The target was an Immunity protein 45 domain-containing protein from Oscillospiraceae, or possibly one domain of it. Its site consisted of a short stretch of strand and the surrounding loops, rich in tyrosines and dotted with charged side chains.

Target sequence: MKLTDCPKPHLYRGTVLRFIGTYPFDKEYVDFMICEYHSAKEDRCPLALYCVSGYHAGYLEYVFPKEAQAEDAVAISTEWLKESWQTKVYDGCTANKVTVIG

Starting binder, a helical minibinder of 88 residues: SIPEETPILAQLVFDALEEAGIPHNEEQKAHITKQLYKAAINFGVPFKDALEAIAEFKEAIKNMKDADEAVAKLDEILQKTILEVMDN

Here is the predicted structure of the unmutated complex.
Amino acid sequence: MKLTDCPKPHLYRGTVLRFIGTYPFDKEYVDFMICEYHSAKEDRCPLALYCVSGYHAGYLEYVFPKEAQAEDAVAISTEWLKESWQTKVYDGCTANKVTVIG
Amino acid sequence: SIPEETPILAQLVFDALEEAGIPHNEEQKAHITKQLYKAAINFGVPFKDALEAIAEFKEAIKNMKDADEAVAKLDEILQKTILEVMDN
Repeated sequence: MKLTDCPKPHLYRGTVLRFIGTYPFDKEYVDFMICEYHSAKEDRCPLALYCVSGYHAGYLEYVFPKEAQAEDAVAISTEWLKESWQTKVYDGCTANKVTVIG
Repeated sequence: SIPEETPILAQLVFDALEEAGIPHNEEQKAHITKQLYKAAINFGVPFKDALEAIAEFKEAIKNMKDADEAVAKLDEILQKTILEVMDN
């Protein structure tokens, strides 16, 4: 299911976002997983994206800002992510090319 | 401001590659620029820490010949720098 078609209002830890990456991923599938991450920065929430496949497996790729967090949940707002994917998370593809897994 | 500093940092990386004799293309340069921007904007890496990462990068690539290998080293060094900044 594509991110732009996802009916879930919240995306929880363990959710995988799969897309085809630009260099250096050489147009291969890239998997970013939503994980818990506690940053010292006040403008962040306790959620991040780790790469769990391929070239950057194990890398911290993004720490979500407070406004990305769903209301009353330790989860990412799906609407925020659709709106912000290309501009804030990964500029190599549009949100409609991201597959939600899990 | 950090967005205006990214071209300066990127040029330092490109200069280091040229000094090491490592040919590099526009796709590799675009990735390098995006990674430095991400480090600054997404993770809040200060300019001084980015300069130190580039100095480490310059030393690390002295014996490399392949731009893909050098880019992988930069990504590794930036990841270390990012994690240090996020843990402080």

Every structure and binding effect here was computed, not measured. The binder met the target with helices 2 and 4. All substitutions were in the binder, and each step was made on the best design so far, which I call the template.

Following K34→H and Q79→V in step 1, the complex was predicted to be far less stable. Binder K34 had formed a salt bridge with target D91, while binder Q79 had rested against target Y59 and L60 and hydrogen-bonded to the L60 backbone. Histidine is shorter than lysine and mostly neutral, and a valine side chain cannot hydrogen-bond. Either could have mattered, but the variant could not be placed reliably on the target.

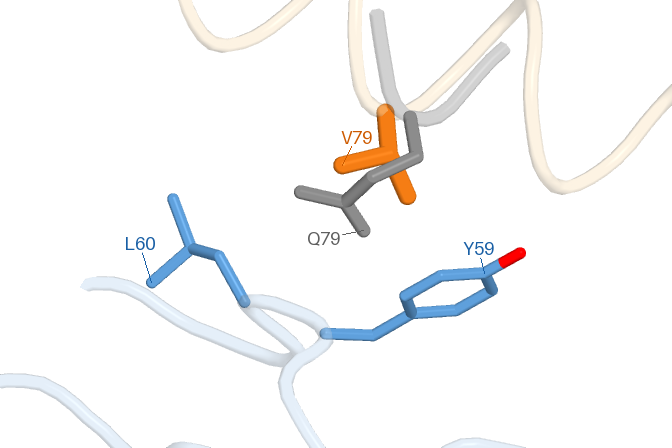
Q79→V beside target Y59 and L60, with the old side chain gray, the new one orange and target residues blue. Throughout, dashed lines are the polar contacts of just the one model drawn; a bond that most other predictions lack is treated as absent in the text.

When step 2 introduced Q28→M, H31→M, D68→K and Q79→N, predicted binding declined sharply. Binder Q28, H31 and D68 had all contacted target Y23, D68 through a hydrogen bond, and asparagine at 79 may have been too short to reach the target backbone. With no trustworthy model of this complex, the cause stayed open.

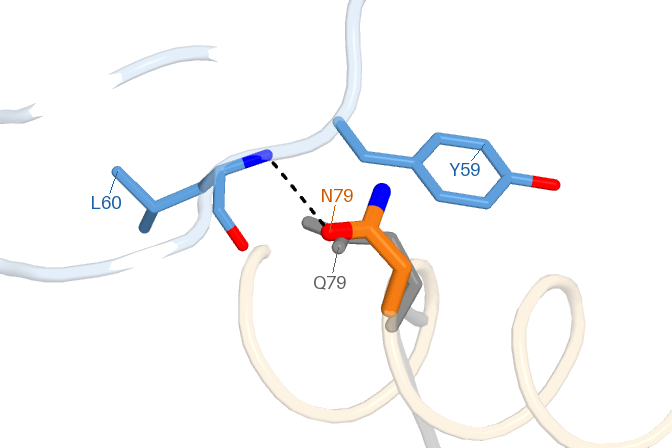
Q79→N beside target Y59 and L60.

Step 3 set a variant with N42→H, D68→G, E76→Q and L83→A against the template, and the variant was predicted to bind more weakly. Binder H42 kept the old contacts with target R44 and Y62 and added packing and a hydrogen bond at target V63, while position 76 stayed peripheral. However, G68 gave up the hydrogen bond to target Y23, A83 no longer reached target L60, and binder F43 lost its packing on target E61, Y62 and V63. These losses plausibly outweighed the gains, and the starting design remained the template.

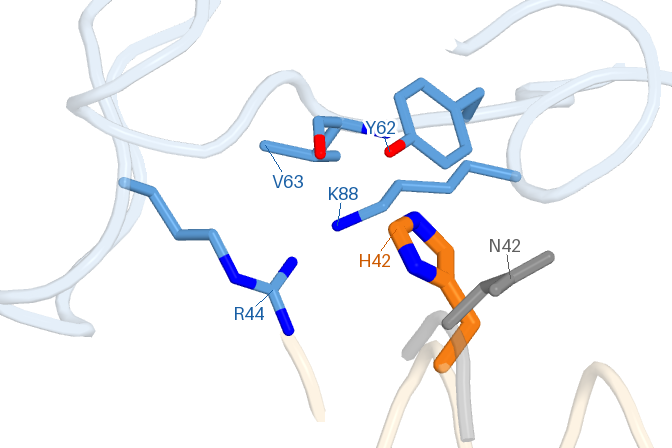
N42→H among target R44, Y62 and V63.

Following H31→Y and D87→N in step 4, the modelled complex was more stable, and both substitutions entered the template. Binder Y31 still lay against target Y23 and P24 and now also hydrogen-bonded to target H56, as tyrosine's longer reach and terminal hydroxyl would allow. Binder N87 lost the aspartate's hydrogen bond to target Y37. That made Y31 the likelier contributor, though it was never tested alone.

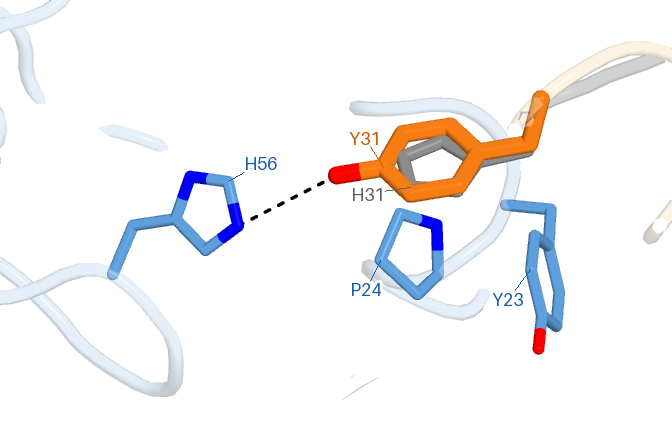
H31→Y with target Y23, P24 and H56.

When Q35→L, N42→V, F43→Q and E76→L went in at step 5, predicted binding fell steeply. The ring of binder F43 had covered the target from L60 to V63, whereas glutamine packed only against Y62. The backbone hydrogen bond to target R44 shifted from binder position 42 to 43, and the one from binder A72 to target Y55 disappeared. Positions 35 and 76 had little contact to lose, so the missing ring was a reasonable suspect.

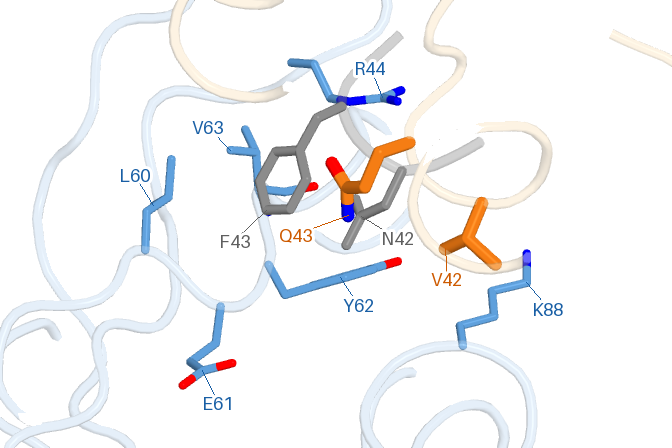
F43→Q and N42→V against target R44 and L60 through V63.

In step 6, the variant with E27→L and N42→Y was expected to bind far more weakly than the template. Binder L27 leaned on target Y23 as the glutamate had. Binder Y42 kept its backbone hydrogen bond to target R44, which needs no particular side chain, but lost the packing against target Y62. A bulky ring may have fitted poorly there, although the visible change was modest for so large a drop.

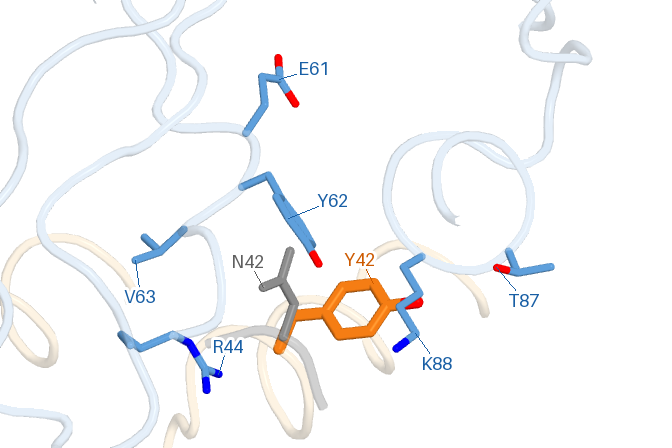
N42→Y near target R44, E61, Y62 and V63.

Following N42→F and F43→E in step 7, the computed complex was much less stable. Binder F42 preserved the contacts with target R44 and Y62, but E43 only grazed the surface that phenylalanine had covered. A carboxylate is costly to bury against nonpolar side chains such as target L60 and V63, which probably contributed.

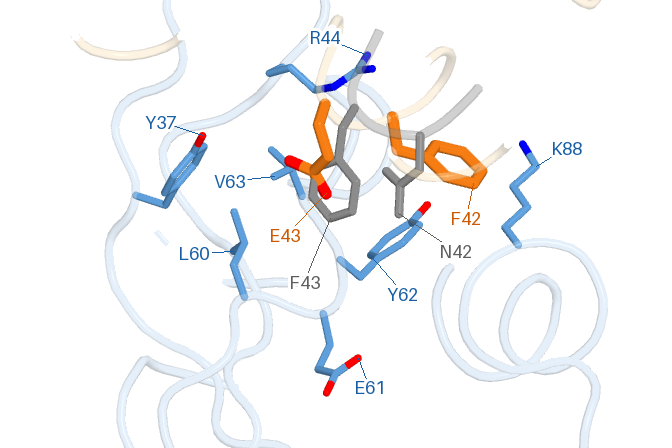
F43→E and N42→F with target R44, L60, Y62 and V63.

When step 8 introduced N42→Y and F43→D, predicted binding dropped heavily. This time binder Y42 did pack against target Y62, so that contact was not enough by itself. The short, charged D43 scarcely reached target L60 and V63, and binder A72 lost its backbone hydrogen bond to target Y55. Again the patch seemed to need a hydrophobic partner.

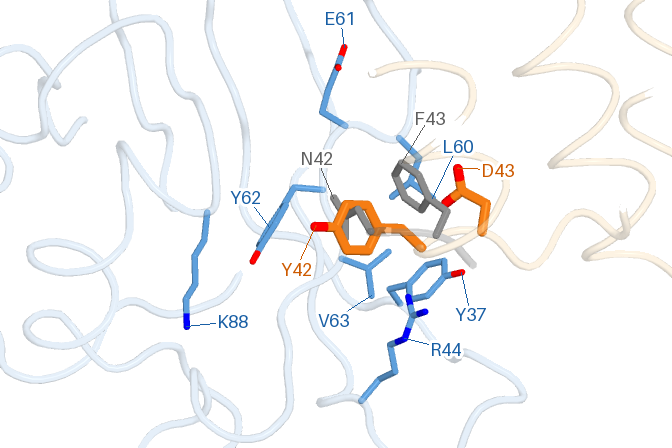
N42→Y and F43→D with target R44, L60, Y62 and V63.

Step 9 compared K34→G plus E76→P with the template, and the variant was predicted to bind more weakly. Glycine removed the salt bridge to target D91, while proline, like the glutamate before it, only brushed target Y59. Binder D75 gained packing on target H56 and Y59, but binder A72 lost its bond to target Y55. Glycine and proline also tend to destabilize helices, so the cost may have been partly structural.

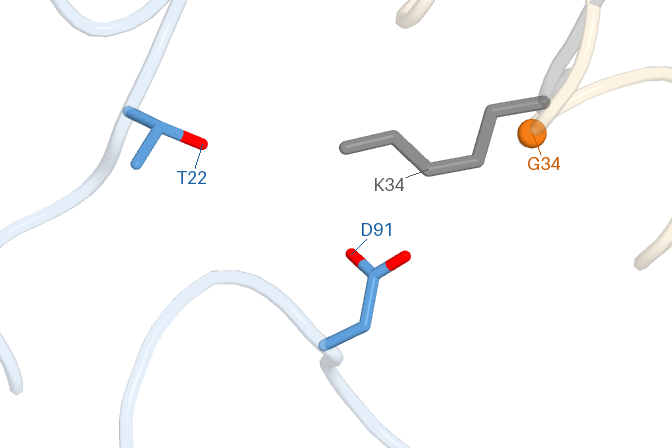
K34→G near target T22 and D91.

Following P3→K, K34→R, M64→V and E84→R in step 10, the modelled complex was about equally stable, and the template was kept. Binder R34 retained the salt bridge to target D91, suggesting that either long, positive side chain could serve. The other positions had no lasting contact with the target before or after.

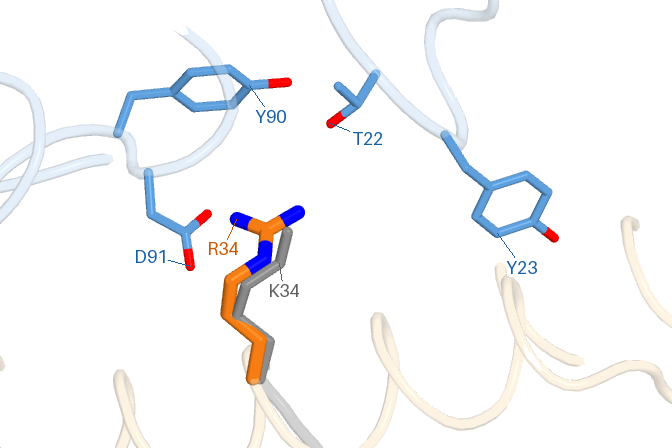
K34→R among target T22, Y23, Y90 and D91.

When E27→K and I41→S were introduced in step 11, predicted binding improved, and both were carried forward. Binder position 27 still packed against target Y23, and position 41 still only skimmed target R44, so the contacts did not explain the gain.

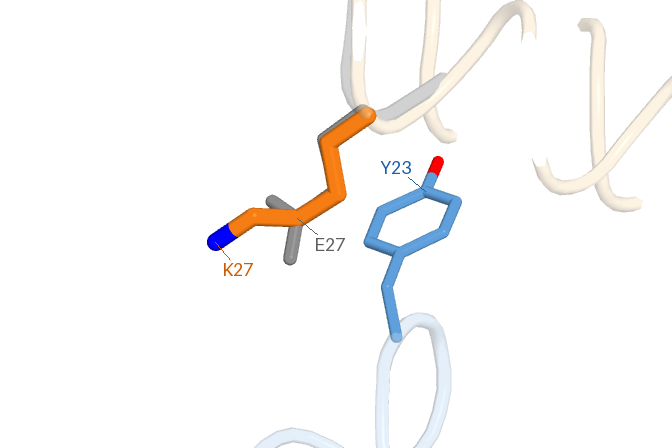
E27→K beside target Y23.

The step 12 variant, with P3→E, E18→K, I82→L and E84→R, was predicted to bind more tightly and became the template. Binder I82 had hardly reached target L60, whereas leucine, which branches farther from the backbone and suits helices better, settled against it. The other substituted positions made no consistent target contact. Fuller burial of target L60 was a plausible reason, but the effect of L82 was not isolated.

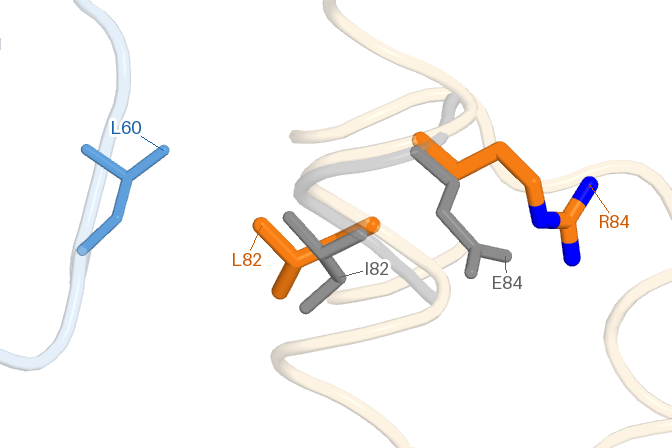
I82→L and E84→R with target L60.

Following K27→F, F43→R, L83→F and N88→L in step 13, the complex was computed to be far less stable. Binder R43 packed against target L60 and V63 and hydrogen-bonded to the L60 backbone, but no longer covered target E61 or Y62. Despite their size, binder F27 and F83 made only glancing contact with target Y23 and L60, respectively, and L88 lost a faint contact with target A40. Binder Y31 also lost its bond to target H56, and binder K38 its salt bridge and hydrogen bond to target E61, so the damage appeared widespread.

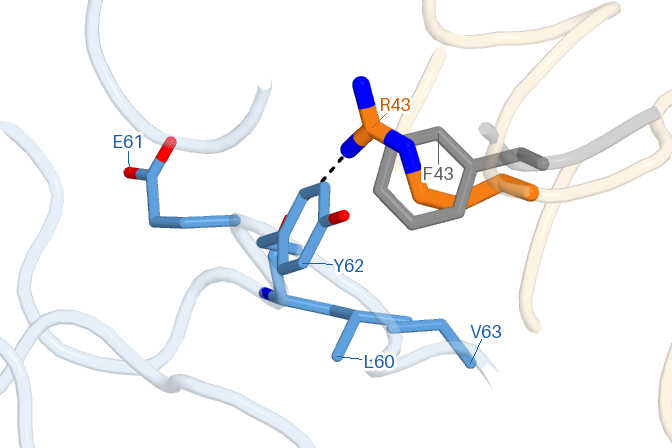
F43→R against target L60, E61, Y62 and V63.

When step 14 brought in D68→L and V85→K, predicted binding declined greatly. Leucine replaced the hydrogen bond to target Y23 with plain packing, and binder K85 lost the valine's slight contact with target K41, perhaps through charge repulsion. Despite some gains elsewhere, binder Y31 lost its bond to target H56, and binder L83 and M86 came away from target L60 and K41, respectively. Together with step 3, this suggested that D68 helped position the binder, though other substitutions accompanied it both times.

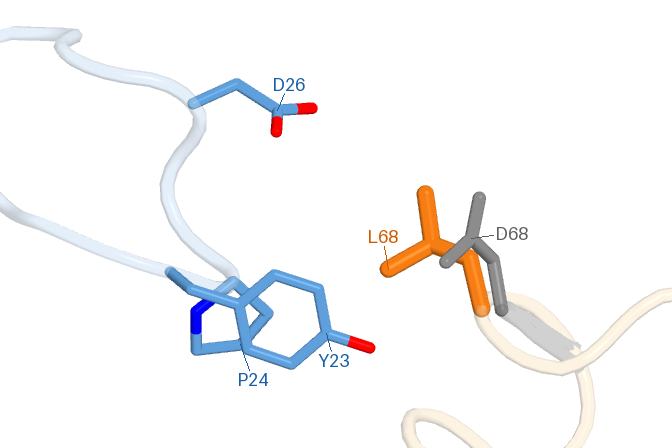
D68→L near target Y23, P24 and D26.

Against the template, the step 15 variant with N42→W and D75→Q was expected to bind far more weakly. By then binder N42 hydrogen-bonded to both target R44 and the backbone of target V63, and tryptophan kept only the packing on target Y62. Binder Q75 traded the aspartate's hydrogen bond to target H56 for packing on target Y59. Binder Y31 also let go of H56, L83 of target L60, and M86 of its backbone bond to target A40. Packing apparently could not replace these polar links.

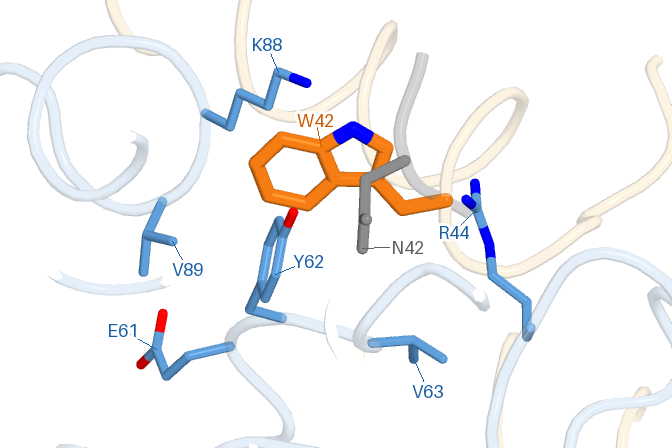
N42→W among target R44, E61, Y62 and V63.

Following K38→Y and N42→Y in step 16, the predicted complex was much less stable, and the template stood. Tyrosine could not reproduce the salt bridge from binder K38 to target E61, and position 42 again carried a ring in place of a small amide. No dependable binding arrangement emerged, so these explanations rested on the old contacts alone.

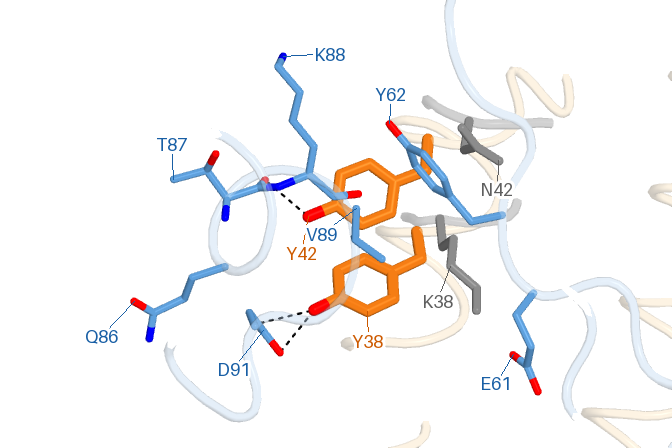
N42→Y and K38→Y near target E61, Y62, K88 and D91.

The best design was the one from step 12, predicted to bind far better than the start. It carried P3→E, E18→K, E27→K, H31→Y, I41→S, I82→L, E84→R and D87→N.

Final sequence: SIEEETPILAQLVFDALKEAGIPHNEKQKAYITKQLYKAASNFGVPFKDALEAIAEFKEAIKNMKDADEAVAKLDEILQKTLLRVMNN

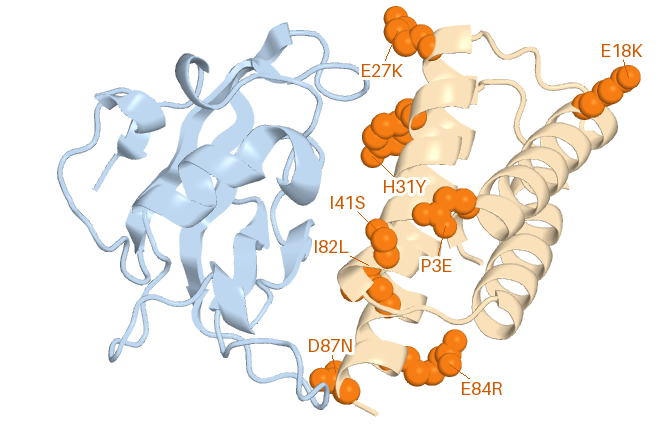
The whole final complex, with the target pale blue, the binder pale orange and side chains that differ from the start as orange spheres.

For this target, the predictions favored a hydrophobic center held in place by specific polar contacts. The center was binder F43 across target L60 to V63, leucines at 82 and 83 against target L60, and M86 against target Y37, K41 and V63. Around it, they favored a tyrosine at 31 touching target Y23, P24 and H56, aspartates at 68 and 75 bonding to target Y23 and H56, and the amides N42 and Q79 reaching the target backbone. Positive side chains suited the target's acids, with lysine or arginine at 34 for D91 and lysine at 38 for E61.

The predictions disfavored designs with polar or charged residues at binder position 43, any tested replacement of N42 (most were aromatic), glycine or proline in the interface helices, or loss of the polar contacts at 34, 38, 68, 75 and 79. Since every step changed several residues, these preferences were inferences, best supported at positions 42 and 43, where the pattern recurred most often.